# Recognizing a DUF2187 protein with a minibinder

An arginine on a β-strand marks the binding site of the DUF2187 domain-containing protein from Brevibacillus. It offers a partner backbone groups for strand pairing, a long side chain to lie against and a positively charged tip. The partner here is a 75-residue minibinder. All structures and binding effects described are computed, not measured in a laboratory.

Target sequence: MDIFYNTNFKERNGQITECEVQKFEHGVKTQSVTLKVGTICKMETSKRAESESQFREGTIEEFIRDNIGNPMWAAIRFFDTNRVMRVELITLI

Starting binder: MKFYPDDFIKKLPKNEKYIDVEFMVGKYPIKARVSKTGTITFSDDDTGKVLKTVKKKDNENFDEVIYYELVRRNI

Predicted structure:
């Protein structure tokens, strides 16, 4: 199974404001999601020791580039802790 | 914005020796403790258990090392 991800983005004044995350399976785009600063995300989280899953929600505050300039992380402020964590874009579908 | 940990390290007060940067890798919370000496300690953010410790080489950037460990090595 060949799975490949691609990201497109828009920027203003050097800051990324919007990302489109695309999933390709066997060369065909099967999923696409558009994320913006201010998007509320719900994501599954788990504890390693318990393997128990739960869902957490937060707001995207910024997008963070990798070392070649492509968007890779969303900085999400989680509602339950009010802390910012960097979430890999491809896990947000 | 490249080299986020490098930027934060430069801004630390003299009394502070490290900065914590938090990630969600897959569905697991990971904390990276980044020191001025180049040591990076990855731990499970829920339990505090240390998963791995690495030392950044002088010719590497913290962002590169963190990216490699979190994404390429799947710690």
């Amino acid at each position: 199974m060949d799975i490949f991800y691609n990201t497109n983005f828009k920027e203003r004044n050097g800051q990324i404001t919007e990302c489109e995350v695309q999933k390709f399976e066997h060369g065909v785009k099967t999923q696409s999601v558009t994320l913006k600063v201010g998007t509320i995300c719900k994501m599954e989280t788990s504890k390693r020791a318990e393997s128990e899953s739960q869902f957490r929600e937060g707001t995207i505050e910024e997008f963070i580039r990798d070392n070649i300039g492509n968007p890779m992380w969303a900085a999400i402020r989680f509602f339950d802790t009010n802390r910012v964590m960097r979430v890999e874009l491809i896990t947000l579908i | 914005m490249k080299f986020y940990p490098d930027d934060f390290i430069k801004k630390l007060p003299k009394n502070e020796k490290y900065i914590d940067v938090e990630f969600m890798v897959g569905k697991y919370p990971i904390k990276a403790r980044v020191s001025k000496t180049g040591t990076i300690t990855f731990s499970d953010d829920d339990t505090g258990k240390v998963l791995k410790t690495v030392k950044k080489k002088d010719n590497e950037n913290f962002d590169e090392v963190i990216y490699y460990e979190l994404v390429r090595r799947n710690i």

That arginine is target Arg86. The binder's first strand pairs with its backbone through Glu22 and Met24, binder Lys27 and Tyr28 follow the target from Glu44 to Arg48, and the binder's helix covers target Met72 and Trp73. Each variant is made from, and compared with, the best design so far, called the template.

## E22L, K27T, Y28G and E64S

With E22L, K27T, Y28G and E64S, the binder is predicted to grip the target less well. In the template, Glu22 and Lys27 form salt bridges with target Arg83 and Glu44, Tyr28 lies along target Ser46 to Arg48, and Glu64 grazes target Asn67. The variant cannot be placed reliably. Losing the charges and the ring plausibly matters, but no single change can be blamed.

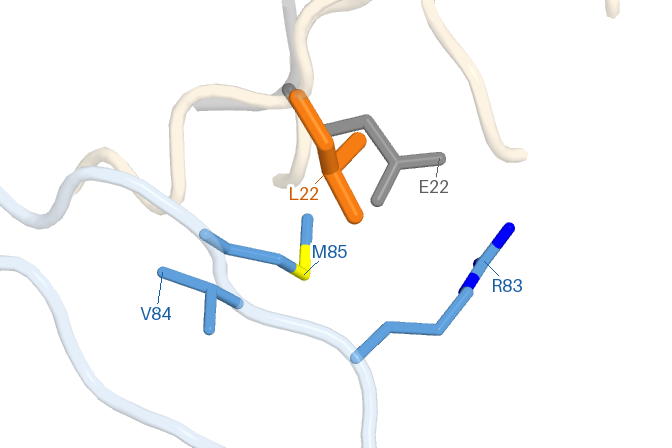
E22L overlaid on the earlier pose, with the old side chain gray, the new one orange, and target Arg83, Val84 and Met85 blue. The close-ups each come from a single predicted structure, whose polar contacts are dashed; a bond that most other predictions lack is treated as absent in the text.

## F23L

The predicted outcome of F23L is a less stable complex. Binder Phe23, on the first strand, rests against target Trp73 and Arg86, whereas the leucine variant has no dependable pose. Leucine is hydrophobic too, so what is missing is probably the flat ring, which suits both an indole and an arginine.

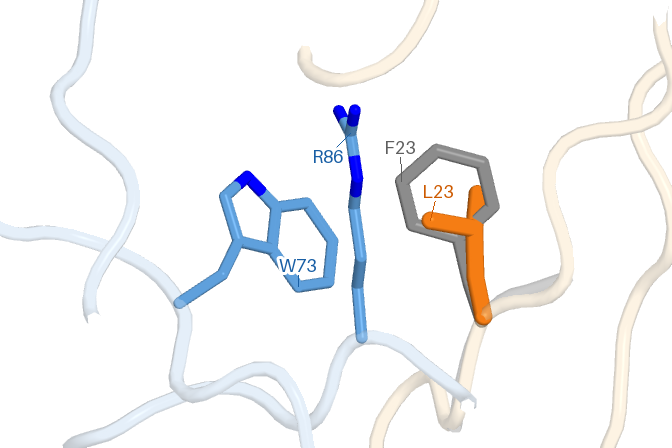
F23L beside target Trp73 and Arg86.

## K2E, G26L, D44F and L70V

When K2E, G26L, D44F and L70V are present, the binder's hold is expected to loosen greatly. Of the original residues, only helical Leu70 makes a substantial contact, with target Trp73. Binder Gly26 and Asp44 skim target Thr91 and Arg48, and binder Lys2 has no regular partner. The new arrangement is uncertain; reduced cover of the tryptophan or strain where the loop loses its glycine could contribute.

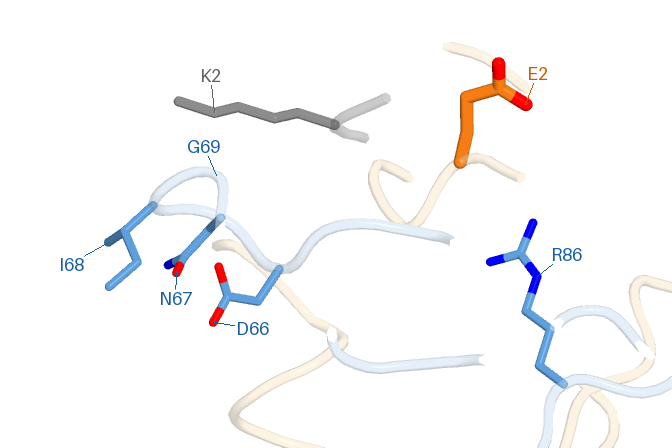
K2E overlaid on the earlier pose, with target Asp66 to Gly69 and Arg86.

## M24F

M24F reads as a loss for predicted binding. From the first strand, binder Met24 nestles among target Thr45, Phe78, Met85 and Val87 while its backbone bonds to target Arg86. No trustworthy pose emerges with phenylalanine. A flexible methionine can presumably adapt to this patch in a way that a rigid ring cannot.

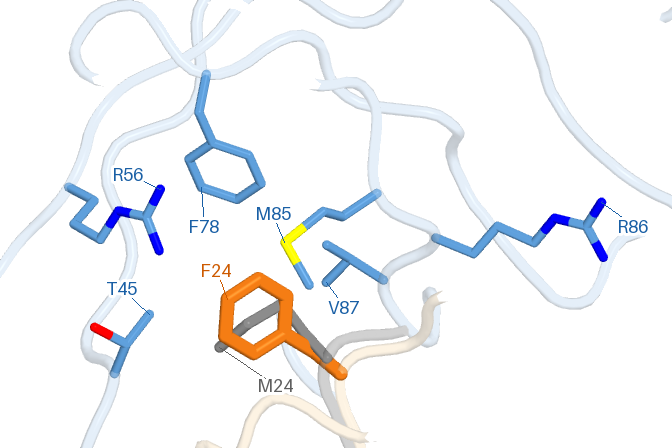
M24F among target Thr45, Arg56, Phe78, Met85, Arg86 and Val87.

## K2N, Y4I, D45K and Y67L

With K2N, Y4I, D45K and Y67L, the modelled grip is far worse. Before the changes, binder Tyr4 meets target Ile64, binder Tyr67 meets target Met72, and binder Asp45 pairs with target Arg83; binder Lys2 has no lasting contact. The new contacts are unresolved. Lysine at position 45 could turn attraction into repulsion, although its effect cannot be separated from the others.

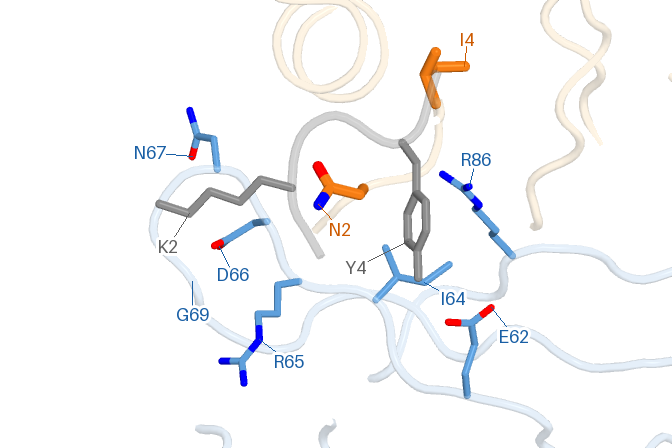
Y4I and K2N overlaid on the earlier pose, near target Glu62, Ile64 to Asn67, Gly69 and Arg86.

## I75T

The computed effect of I75T is a greatly destabilized complex. Ile75, the binder's last residue, hydrogen-bonds through its backbone to target Arg48, and the variant finds no convincing placement. Threonine has the same backbone groups, so the known contact does not explain so large a loss.

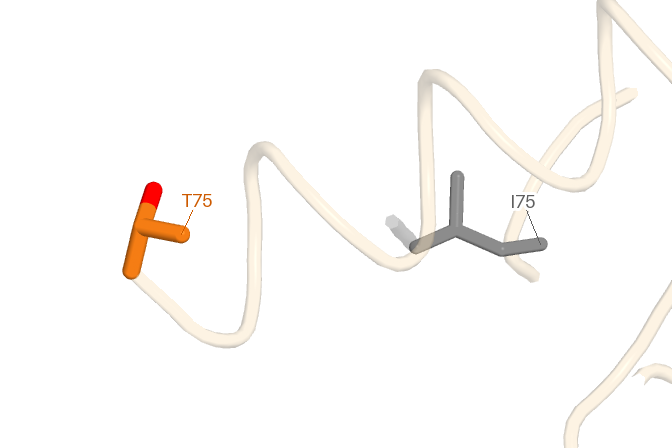
I75T overlaid on the earlier pose, with no target residue close enough to draw.

## E22W

Once E22W is present, the predicted hold loosens. Binder Glu22 pairs with target Arg83 and lies against target Met85; how the tryptophan variant sits is unclear. Tryptophan offers more nonpolar surface but no charge, which suggests that bulk is a poor substitute for this strand's salt bridge.

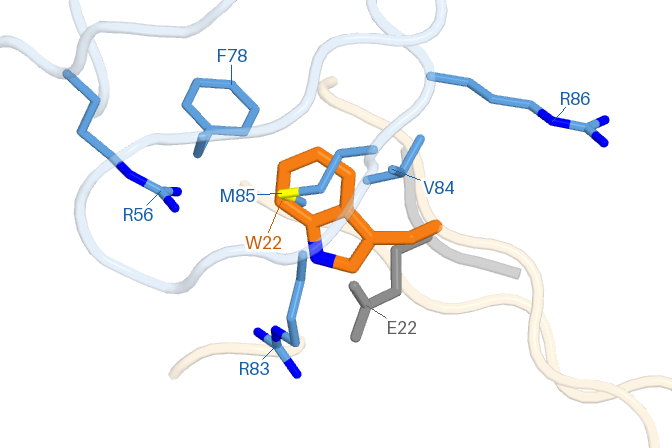
E22W overlaid on the earlier pose, with target Arg56, Phe78 and Arg83 to Arg86.

## P13S

P13S counts as a gain for predicted binding, and the variant becomes the template. Neither proline nor serine at this binder loop position contacts the target consistently. Elsewhere, binder Tyr4 gains contact with target Arg65, and binder Met24 adds a backbone hydrogen bond to target Glu88 while losing touch with target Phe78. Releasing the proline's constraint may let the binder settle differently.

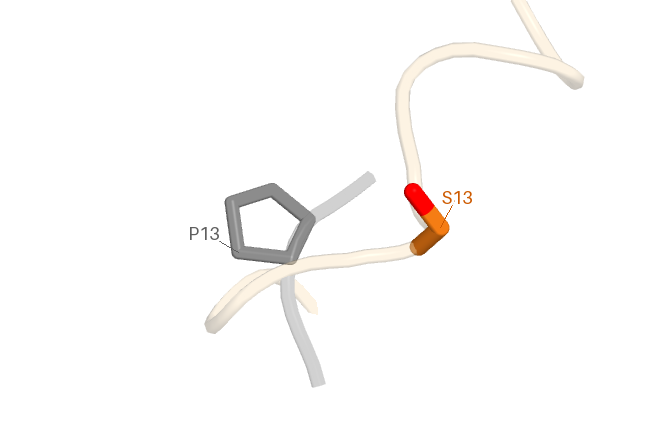
P13S, with no target residue close enough to draw.

## Y67L

With Y67L, the binder is predicted to grip less well. Leucine still reaches target Met72 from the helix, as tyrosine does, but binder Val71 loses that methionine. Binder Met24 also gives up its bond to target Glu88 and regains target Phe78. In this template, the smaller side chain may shift how the helix is seated.

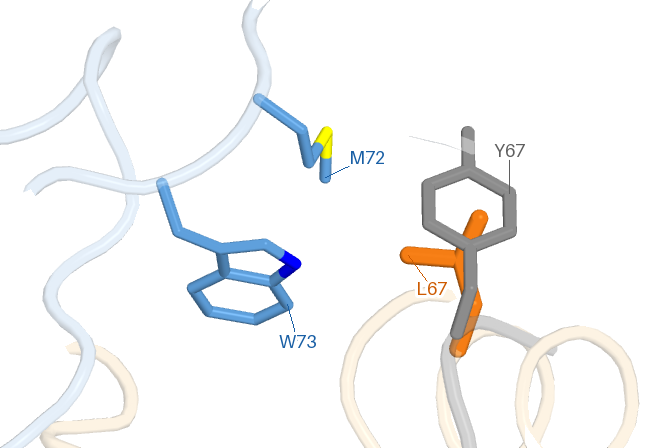
Y67L beside target Met72 and Trp73.

## E22I

The modelled outcome of E22I is a destabilized complex. Isoleucine keeps the contact with target Met85 and the backbone bond to target Arg86, but forfeits the salt bridge to target Arg83. Binder Asp45 picks up that arginine, while binder Met24 and Leu70 lose target Glu88 and Trp73, respectively. Together with the leucine and tryptophan variants, this points to a preference for negative charge at position 22.

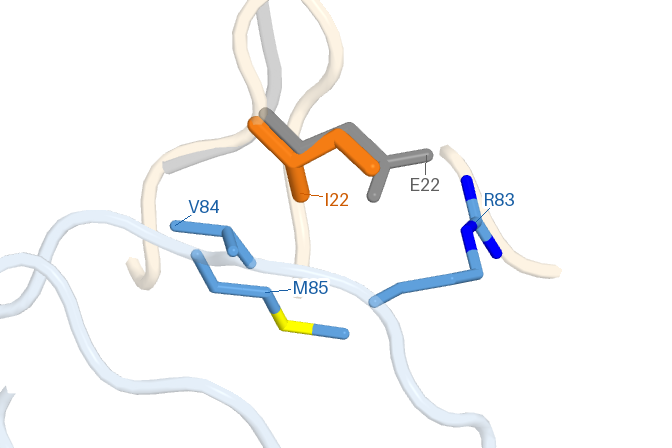
E22I beside target Arg83, Val84 and Met85.

## F23Y

Provided F23Y is present, the hold is expected to tighten, and the change joins P13S in the template. Tyrosine preserves the ring's contacts with target Trp73 and Arg86 and adds a hydrogen bond to the arginine. Binder Asp7 also gains a salt bridge to Arg86, and binder Tyr28 engages target Lys47 and Arg48. Unlike leucine, tyrosine keeps the aromatic face, and its hydroxyl appears to suit the polar surroundings.

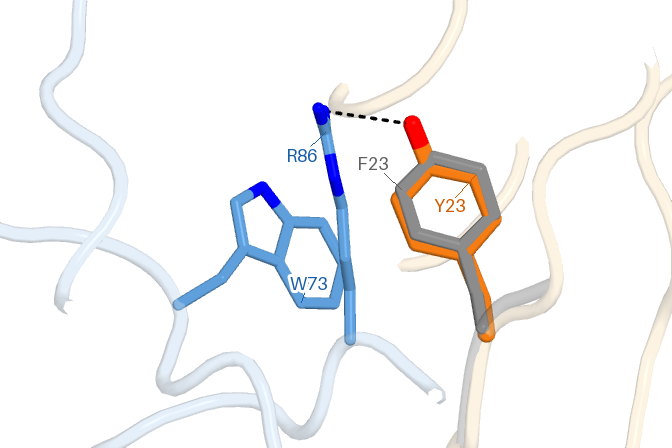
F23Y beside target Trp73 and Arg86.

## D63E

D63E is essentially a non-event for predicted binding and is not carried forward. Aspartate and glutamate at this binder helix position both form a salt bridge with target Arg86. The flexible side chains apparently absorb the extra methylene.

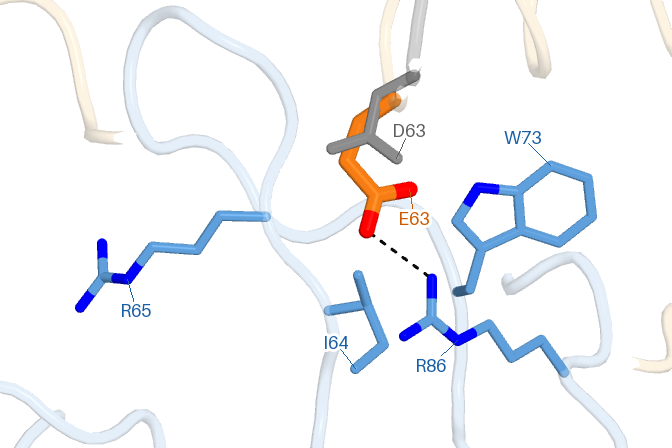
D63E with target Ile64, Arg65, Trp73 and Arg86.

## Y67L alongside Tyr23

With Y67L in the present template, the computed grip is about the same, and Tyr67 stays. Either side chain touches target Met72. The salt bridge to target Arg86 passes from binder Asp7 to Asp6, and binder Glu64 loses its hydrogen bond to target Asn67. Only F23Y distinguishes this variant from the earlier Y67L variant, so the cost of leucine seems to depend on its background.

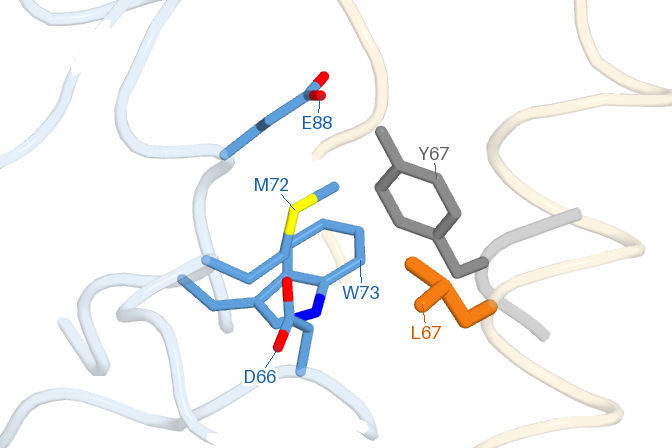
Y67L with target Asp66, Met72, Trp73 and Glu88.

## P5G, V25I, P29A and E64D

The predicted outcome of P5G, V25I, P29A and E64D is a more stable complex, and all four enter the template. On the binder's first strand, Ile25 reaches target Trp73, where the shorter valine has no persistent contact. Binder Gly5 brushes target Arg65 to Asn67, helical Asp64 retains the hydrogen bond to that asparagine, and binder Ala29 remains peripheral. At target Arg86, binder Asp6 replaces Asp7 and the Tyr23 hydrogen bond disappears. Added hydrophobic contact and a suppler loop are plausible causes, but neither is isolated.

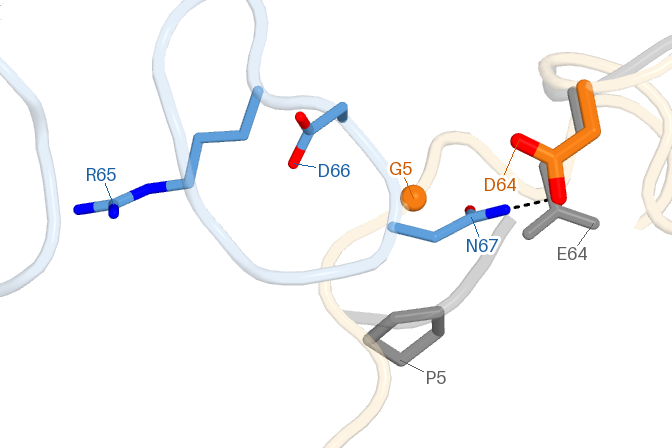
E64D and P5G near target Arg65, Asp66 and Asn67.

## Y68R

When Y68R is present, the modelled hold loosens. Neither side chain at this binder helix position engages the target steadily, yet binder Tyr4 loses a backbone bond to target Asn67, and binder Met24 and Tyr28 lose target Thr45 and Lys47. The effect looks indirect, perhaps arising from altered helix packing or added positive charge near a basic site.

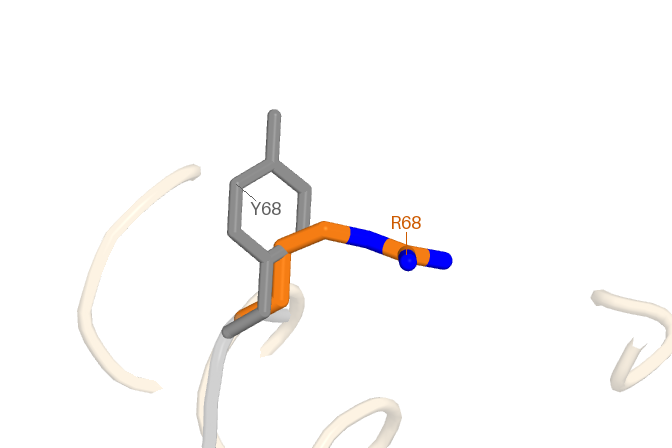
Y68R, with no target residue close enough to draw.

## L51K

L51K amounts to a loss for predicted binding. Leu51, on the binder's fourth strand, only grazes target Arg48, and lysine makes no regular contact. Binder Asp44 loses its salt bridge to that arginine, and binder Tyr28 parts from target Lys47 and Arg48. The new positive charge may repel this basic loop.

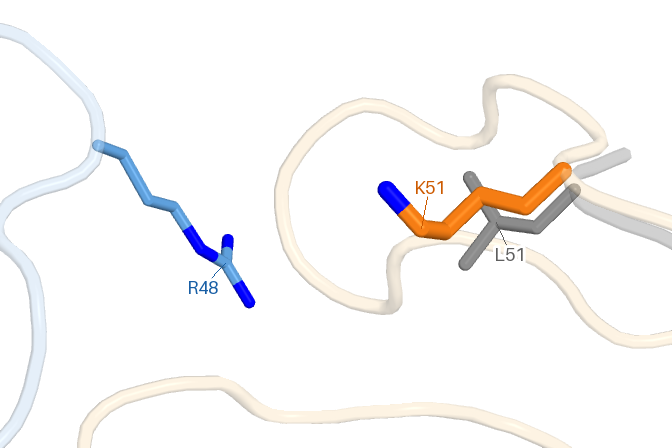
L51K near target Arg48.

## G5V

With G5V, the binder is expected to grip less well, and the template stands. Glycine lies lightly against target Arg65 to Asn67, whereas valine just reaches target Arg86. Binder Tyr4 leaves target Asn67 and Ile68 for Ile64, losing its backbone bond, although binder Tyr23 recovers its hydrogen bond to Arg86. Branched valine probably disfavors a loop shape that glycine allows.

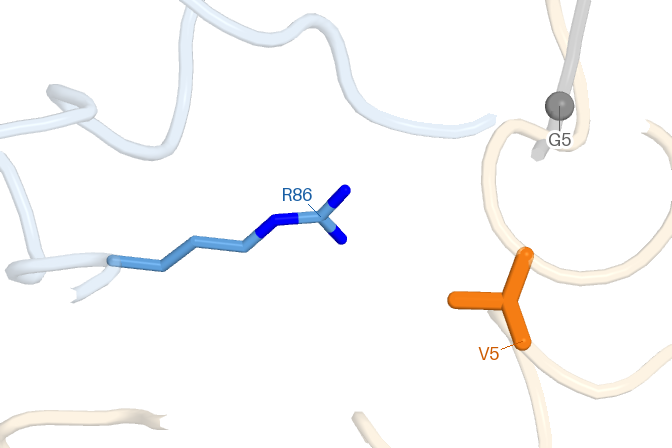
G5V near target Arg86, with the old binder overlaid on the new pose.

## The resulting design

The best design carries P5G, P13S, F23Y, V25I, P29A and E64D. It is predicted to bind far better than the starting binder, and its interface is modelled with confidence.

Final binder: MKFYGDDFIKKLSKNEKYIDVEYMIGKYAIKARVSKTGTITFSDDDTGKVLKTVKKKDNENFDDVIYYELVRRNI

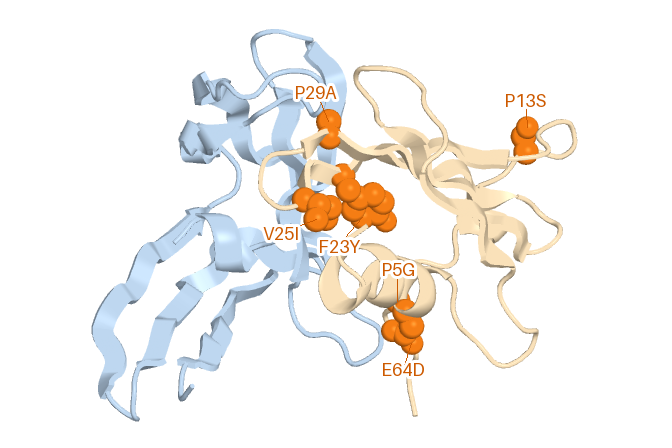
The final complex, with the target pale blue, the binder pale orange and the side chains that differ from the start as orange spheres.

## What the target asks of a binder

The predictions favor a binder strand paired with target Arg86, bearing glutamate at position 22 for target Arg83, an aromatic ring at 23 for target Trp73 and Arg86, and methionine at 24 for the patch around target Met85 and Val87. Tyrosine is the best residue tried at 23, although its hydrogen bond comes and goes. Isoleucine at 25 adds contact with Trp73, but its benefit is seen only within a group of changes.

Around this core, the favored binder answers charge with opposite charge: its Asp6, Asp44 and Asp45 meet target Arg86, Arg48 and Arg83, and its Lys27 meets target Glu44. Binder Tyr4 and Tyr28 lie along target loops, and the models prefer glycine at 5, serine at 13 and isoleucine at 75. Position 63 accepts either acid, while 67 tolerates leucine in only one of the backgrounds tried.

The predictions argue against hydrophobic replacements at 22, loss of the ring at 23, a rigid ring at 24, valine at 5, threonine at 75, and new positive charge at 51 or 68, even though those last two positions make little or no direct contact.